# A nanobody interface with a MafI family immunity protein

The starting design was a nanobody (VHH) that sat across helices and an adjoining loop of its target, a bacterial MafI family immunity protein. All structures and outcomes described here were computed, and none was tested experimentally.

Target sequence: MLITKEVIRDQLLAYLNQRITLEQLVDWAENALCDGELETNDIELLSDILARLGLADVHEFGLSWEEYSAFLARLGYQLQVEAIPIAA

Starting design: DVQLVESGGGLVQAGGSLRLSCAASGFTIGDSNMYWGRQAPGKGREWVSGIAAIVGTTAYASSVKGRFTISRDNAKNTLYLQMNNLKPEDTALYYCAKRIPGSSRAFYWGQGTQVTVSS

A model of the two together, with the target as the first chain:
Amino acid sequence: MLITKEVIRDQLLAYLNQRITLEQLVDWAENALCDGELETNDIELLSDILARLGLADVHEFGLSWEEYSAFLARLGYQLQVEAIPIAA
Amino acid sequence: DVQLVESGGGLVQAGGSLRLSCAASGFTIGDSNMYWGRQAPGKGREWVSGIAAIVGTTAYASSVKGRFTISRDNAKNTLYLQMNNLKPEDTALYYCAKRIPGSSRAFYWGQGTQVTVSS
Repeated sequence: MLITKEVIRDQLLAYLNQRITLEQLVDWAENALCDGELETNDIELLSDILARLGLADVHEFGLSWEEYSAFLARLGYQLQVEAIPIAA
Repeated sequence: DVQLVESGGGLVQAGGSLRLSCAASGFTIGDSNMYWGRQAPGKGREWVSGIAAIVGTTAYASSVKGRFTISRDNAKNTLYLQMNNLKPEDTALYYCAKRIPGSSRAFYWGQGTQVTVSS
């Protein structure tokens, strides 16, 4: 699987939207770094983000909202949040 | 057989510096997530710093950020912790750890090296 900025963006969003757990995000990031094919033009950026994510499930090395936002900014995306009503 | 042997601990005055070493055998240190942890007397164990496999991206506990630097020398198969501006609260047994691959989140641990910081 080719790993692009958008593939990482989608995984980060899946975690932030509570569709996957932190452990699932971290396991995905480790597998992506070890087994994934990284987009040639972005290898250093993508590798750095994936490697940092691989440490994030140790309590002291967890990432804050601001740090996740900074990752998205490095990938070229701005994080915006809305509170929406809970529908029945 | 994975073995981790820490050294470089000792007695140092507050504000001083020490460099800890962790000699690894039985695996290639650059292929694993590697960590430093510590345990002060009467307290639980806490993680201090980590360095990611391959790329070498680092992370630090907030209590040591800016003062401690984790590094490795793949040719010597050795992990390091440079500790600057040491404080009495840094007094602890310092140990290195290797993550065991897989979903278990288990670690191999060294036996540790004592760091004592006097005021």

Residues are numbered sequentially along each chain, without an antibody numbering scheme. The binder's Tyr35 in CDR1 and Trp47 in the framework covered target loop residues Val58 and Phe61. CDR2 lay along the target helix bearing Ala51 and Leu55, while Arg99 and Arg105 in CDR3 paired with acidic target residues. Each variant was made from, and compared with, the best design so far, termed the reference.

## Contacts across the CDRs

The first variant combined G50W and T57M in CDR2. Gly50 had grazed target Leu55 and Phe61, while Thr57 had hydrogen-bonded to target Asp48 and rested on Ala51 and Arg52. The variant ranked lower and could not be placed reliably on the target. Tryptophan may have been too bulky for the glycine site, but the replacements were not separated.

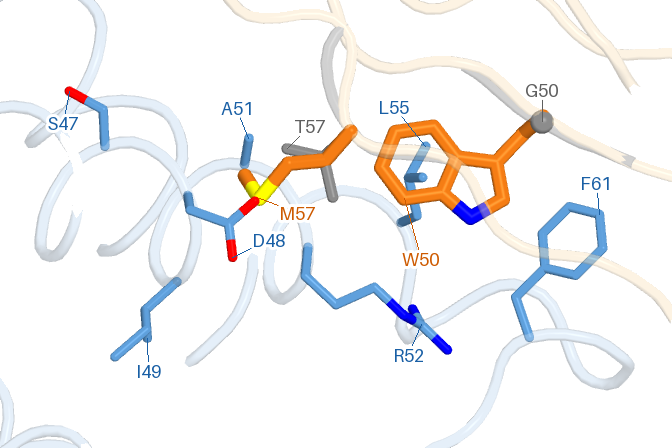
G50W and T57M overlaid on the reference pose near target Asp48, Leu55 and Phe61, with old side chains gray, new ones orange and target residues blue. Dashes in these pictures mark polar contacts in a single prediction; the description keeps to bonds found in a majority of the models.

R99H and R105Y replaced the CDR3 arginines that formed salt bridges with target Glu30 and Asp57, respectively. The pair was predicted to be harmful. No dependable pose emerged, though removing positive charge plausibly made the loop a poorer match for this acidic surface.

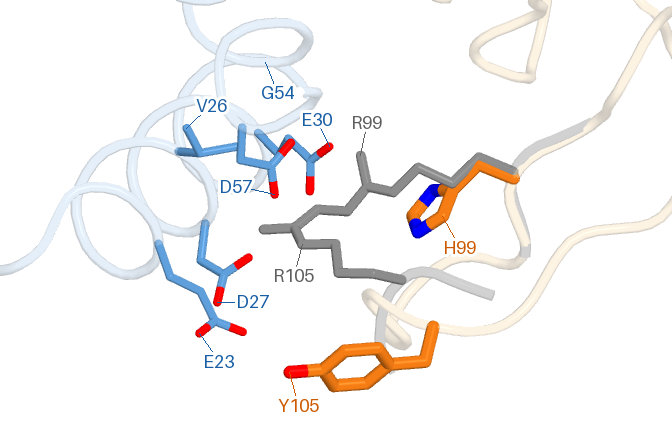
R99H and R105Y overlaid on the reference pose near target Glu30 and Asp57.

Y35W enlarged the ring lying against target Leu55, Val58 and Phe61, while R99L removed the partner of target Glu30. This variant was inferior by the score, and its placement was uncertain. Either crowding or the lost charge could have been responsible.

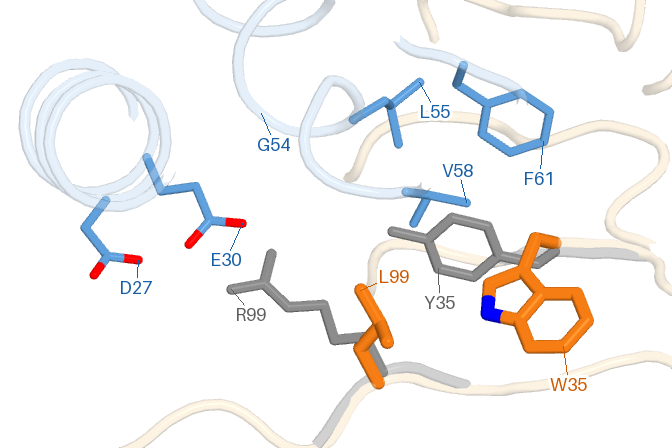
Y35W and R99L overlaid on the reference pose near target Glu30, Leu55 and Phe61.

D31R reversed the charge of a CDR1 residue that had no stable contact with the target. The variant ranked far higher and became the reference. Arg31 hydrogen-bonded to the backbone of target Cys34, although Thr57 lost its bond to target Asp48. A long, positive side chain probably suited the acidic surroundings better than a short, negative one.

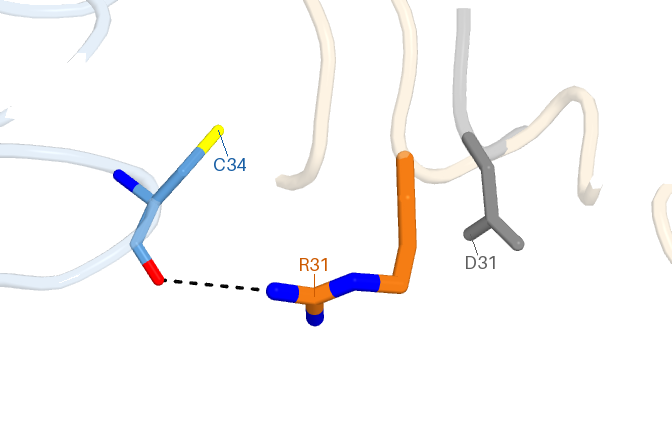
D31R beside target Cys34.

S104G removed a CDR3 side chain that likewise lacked a steady partner. It was predicted to be harmful. Gly104 only brushed target Glu23, Asp27 and Asp57, and these contacts did not explain the decline.

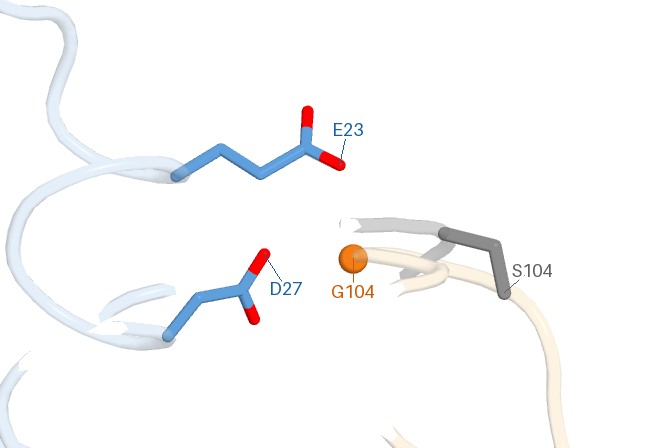
S104G near target Glu23 and Asp27, with the earlier binder overlaid on the new pose.

T57Y put an aromatic ring where threonine rested on target Arg52. The ranking was essentially unchanged, and the reference was retained. Tyr57 spread over target Ala51, Arg52 and Leu55, and Arg105 gained a backbone hydrogen bond to target Glu23, but the added contact brought no evident benefit.

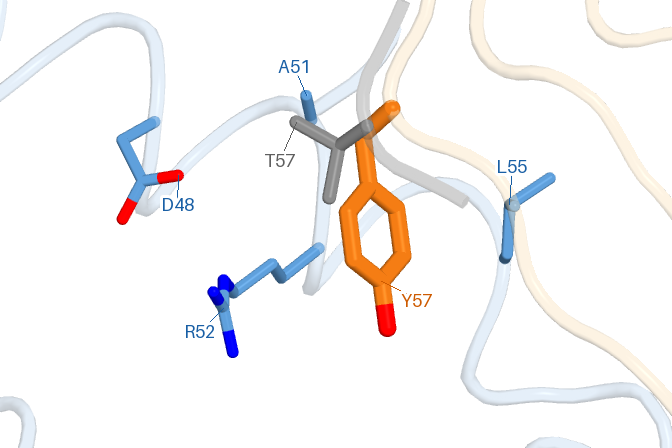
T57Y beside target Ala51, Arg52 and Leu55.

## The surface around target Gly54 and Leu55

N33S was combined with S104G. Asn33 had lain against target Leu55 and bonded to the backbone of Gly54, whereas Ser104 had no lasting contact. The pair was superior by the score, and both replacements were carried forward. Ser33 kept the Gly54 bond and engaged target Glu30 through both backbone and side chain; nearby, Ala53 settled against Glu30 and Arg31 against target Cys34. Since S104G alone had ranked lower, the small serine was the likelier source of the gain, though the two may have cooperated.

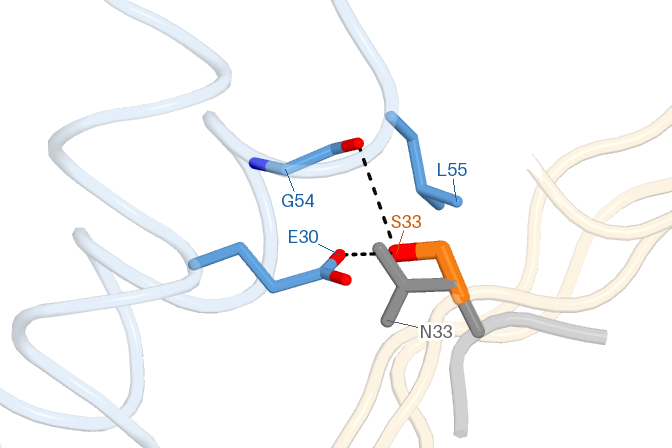
N33S among target Glu30, Gly54 and Leu55.

The next variant paired S33N, at the serine bonded to target Glu30 and Gly54, with T57Y, at a threonine now only skimming the target helix. It ranked lower. Asn33 retained the backbone bond to Glu30 but not the side-chain bond, and the new packing of Arg31 and Ala53 disappeared. These losses apparently outweighed a hydrogen bond from Tyr57 to target Arg52.

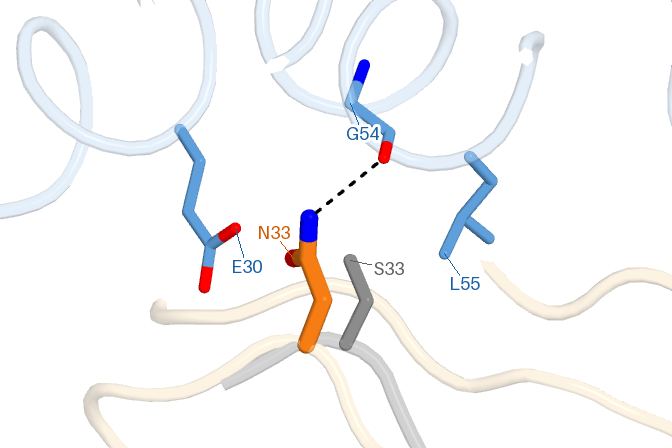
S33N among target Glu30, Gly54 and Leu55.

Y35N and V55L altered two packing residues. Tyr35 had covered target Leu55, Val58 and Phe61 and bonded to the Gly54 backbone, while Val55 had touched target Ser47 and Ala51. The combination was predicted to be very harmful and gave no reliable pose. Loss of the ring from a hydrophobic patch was a plausible cause, although the leucine may have contributed.

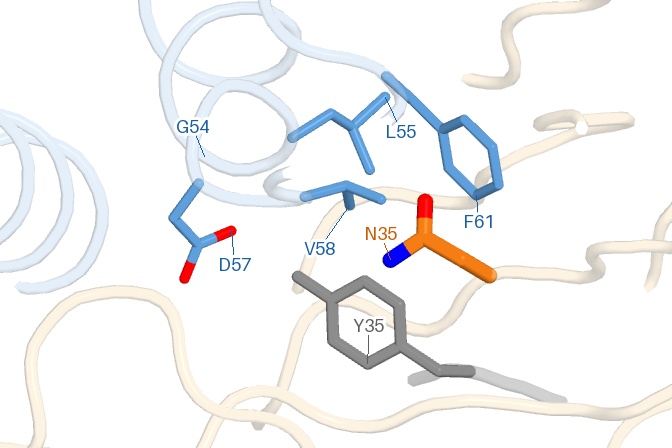
Y35N near target Leu55, Val58 and Phe61.

T57Y was next joined by R105G. Thr57 had made only glancing contacts, and Arg105 had by now formed a salt bridge with target Glu23. This variant ranked higher and became the reference. Tyr57 covered target Ala51, Arg52 and Leu55 and hydrogen-bonded to Arg52, while Gly105 scarcely reached Glu23. Arg99 left target Glu30 to lie against Val26 and Asp57 and bond to the Glu23 backbone. Because T57Y alone had been neutral in an earlier reference, the gain may have depended on glycine letting CDR3 resettle.

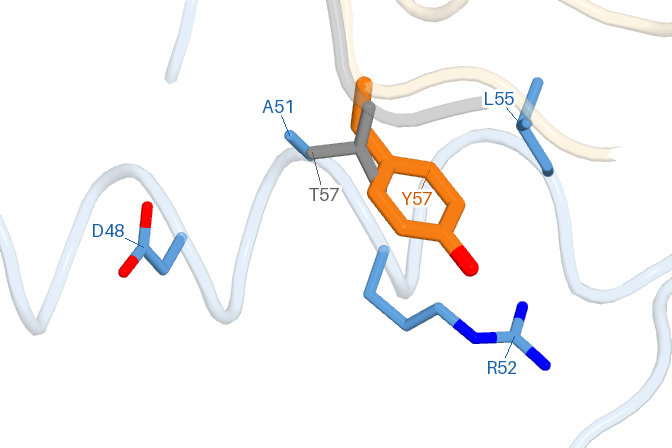
T57Y beside target Asp48, Ala51, Arg52 and Leu55.

Y35H placed a smaller, more polar ring where tyrosine met target Leu55, Val58 and Phe61. The result was far inferior by the score. His35 only grazed Leu55 and Val58, and the binder's Ser33, Tyr57 and Phe107 also lost contacts, suggesting that the tyrosine helped seat the wider interface.

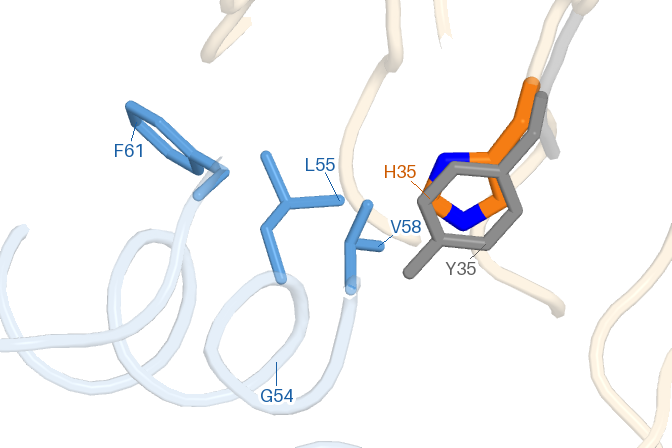
Y35H near target Leu55, Val58 and Phe61.

I54G removed a side chain lying on target Leu33 and Cys34, and Y57E replaced the ring over target Ala51, Arg52 and Leu55. The variant ranked far lower. Gly54 of the binder made no steady contact, and Glu57, though still touching Ala51, lay close to target Asp48. Lost hydrophobic contact and charge repulsion probably both counted.

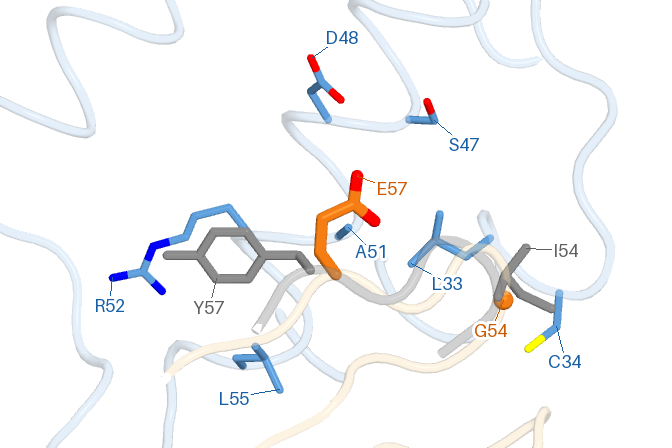
I54G and Y57E near target Leu33, Cys34, Asp48 and Arg52.

## The acidic helix and its neighbours

S103N changed a CDR3 residue whose backbone bonded to target Glu23. It was predicted to be harmless but offered no gain and was not kept. Asn103 made the same bond, as expected for a contact that did not involve the side chain.

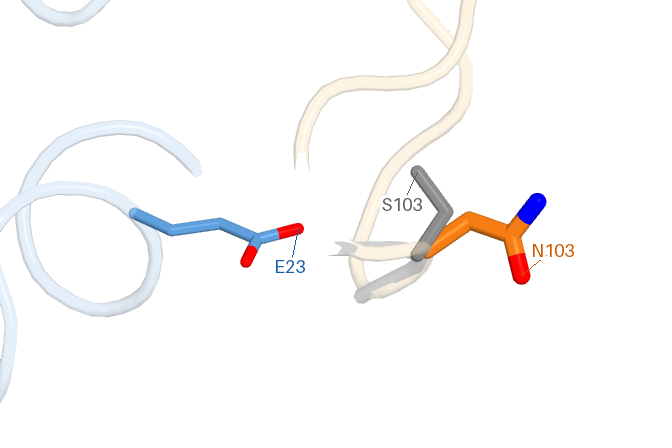
S103N beside target Glu23.

R31W and R99K replaced two arginines. Arg31 had contacted target Cys34 and paired with Asp35; Arg99 had formed salt bridges with target Asp27 and Asp57 and touched Glu23 and Val26. Together the replacements were predicted to be very harmful. Trp31 kept only the packing against Cys34, while Lys99 held Asp57 but turned to target Glu30 and Gly54. Neither reproduced its arginine's polar contacts, so either could have driven the decline.

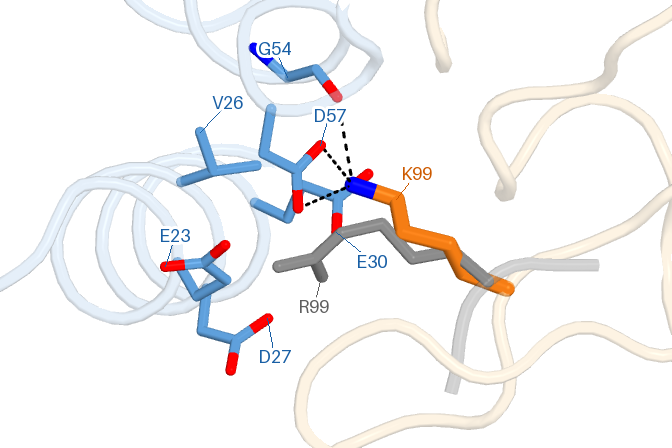
R99K among target Asp27, Glu30 and Asp57.

R31Y, again at the partner of target Cys34 and Asp35, was combined with F107W, at the ring resting on target Val58. This variant was markedly inferior by the score. Trp107 still met Val58, but Tyr31 barely reached the target, and Arg99 shifted toward target Glu30. The lost Asp35 salt bridge was a likely factor, though a cost from the larger ring could not be excluded.

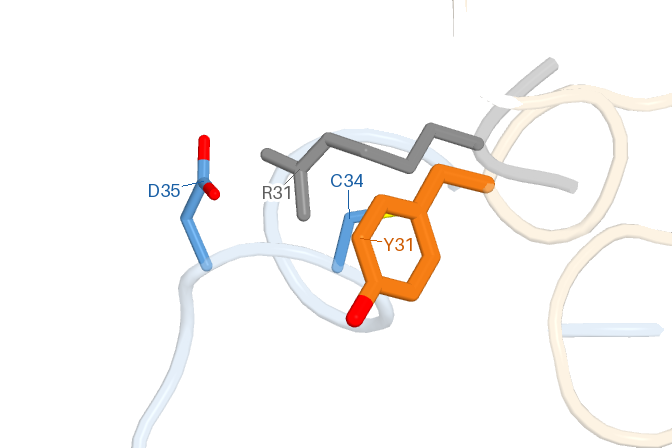
R31Y beside target Cys34 and Asp35.

## Hydrophobic contacts at target Val58 and Ala51

F107I exchanged the aromatic ring on target Val58 for a branched aliphatic side chain. It ranked far lower. Ile107 still touched Val58, but the binder adopted a different pose, implying that shape mattered here as well as hydrophobicity.

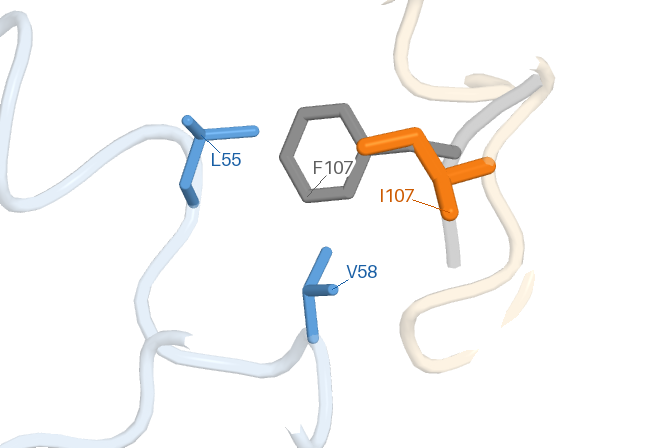
F107I near target Leu55 and Val58, with the earlier binder overlaid on the new pose.

A52V and V55E changed CDR2 residues that both lay on target Ala51, with Ala52 also touching target Leu55. The prediction was that they were strongly harmful. Val52 met target Leu33 and Ala51, Glu55 hardly made contact, and the neighbouring Ile54 and Tyr57 lost interactions. Added bulk, added negative charge or both may have disturbed the fit of CDR2.

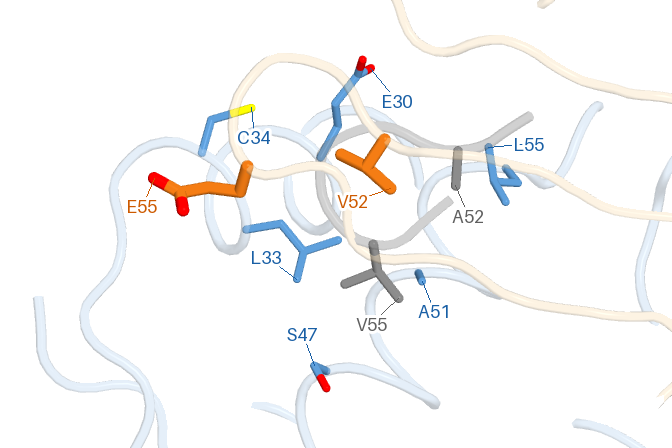
A52V and V55E near target Leu33, Ala51 and Leu55.

## Hydrogen bonds to target Glu23, Asp27 and Glu30

G102A added a methyl group to a CDR3 residue whose backbone bonded to target Glu23 and Asp27. The variant ranked about level with the reference and was not adopted. Both bonds persisted, and Gly105 gained a backbone bond to Glu23, so there appeared to be room for alanine.

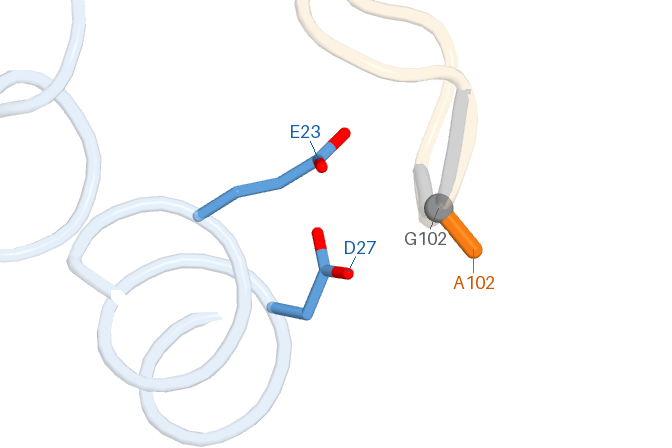
G102A beside target Glu23 and Asp27.

G30S and S33N altered CDR1, where Gly30 had no steady contact and Ser33 bonded to target Glu30. The pair was inferior by the score. Ser30 remained unengaged. Asn33 bonded to Glu30 through its side chain and reached target Gly54 and Leu55, but its backbone bond to Glu30 was absent. Ala53 lost its packing on that glutamate, as in the earlier S33N variant, suggesting that serine allowed a closer fit.

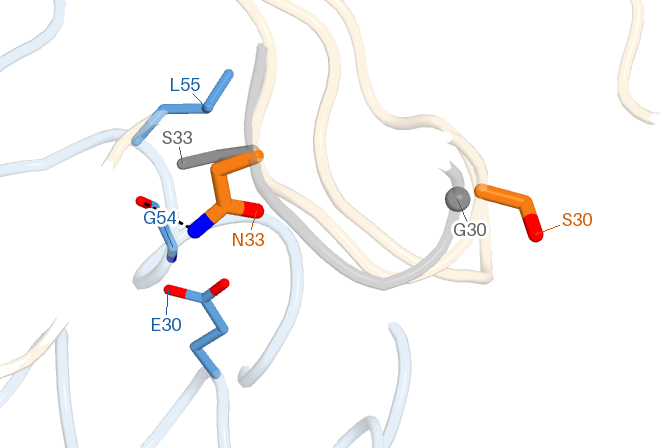
G30S and S33N with target Glu30, Gly54 and Leu55.

## The interface as a whole

The best design was the reference established by T57Y and R105G, which also carried D31R, N33S and S104G. It ranked far above the start, and its interface was predicted with confidence.

Final design: DVQLVESGGGLVQAGGSLRLSCAASGFTIGRSSMYWGRQAPGKGREWVSGIAAIVGYTAYASSVKGRFTISRDNAKNTLYLQMNNLKPEDTALYYCAKRIPGSGGAFYWGQGTQVTVSS

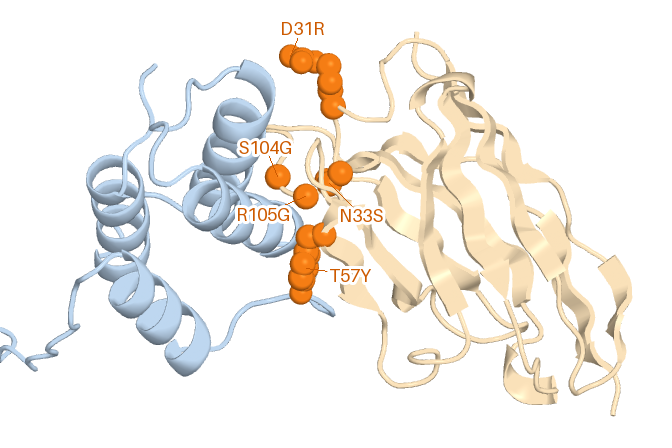
The final complex, with the target pale blue, the binder pale orange and side chains that differ from the start as orange spheres.

The predictions favored aromatic cover for the target's hydrophobic patch: Tyr35 on Leu55, Val58 and Phe61, and Phe107 on Val58, alongside Trp47, which was never varied. In CDR2, they favored a small Ala52, hydrophobic Ile54 and Val55, and Tyr57 against target Arg52, although that evidence came from paired replacements.

Against the acidic surface, they favored Arg31 near target Cys34 and Asp35, Arg99 at target Asp27 and Asp57, and a small hydrogen-bonding Ser33 at target Glu30. The CDR3 tip engaged target Glu23 and Asp27 through its backbone and tolerated modest changes at positions 102 and 103; glycines at 104 and 105 were favored only in combination with other replacements. The predictions argued against smaller polar residues at binder position 35, loss of the ring at 107, loss of the arginines at 31 and 99, and acidic side chains at 31, 55 or 57.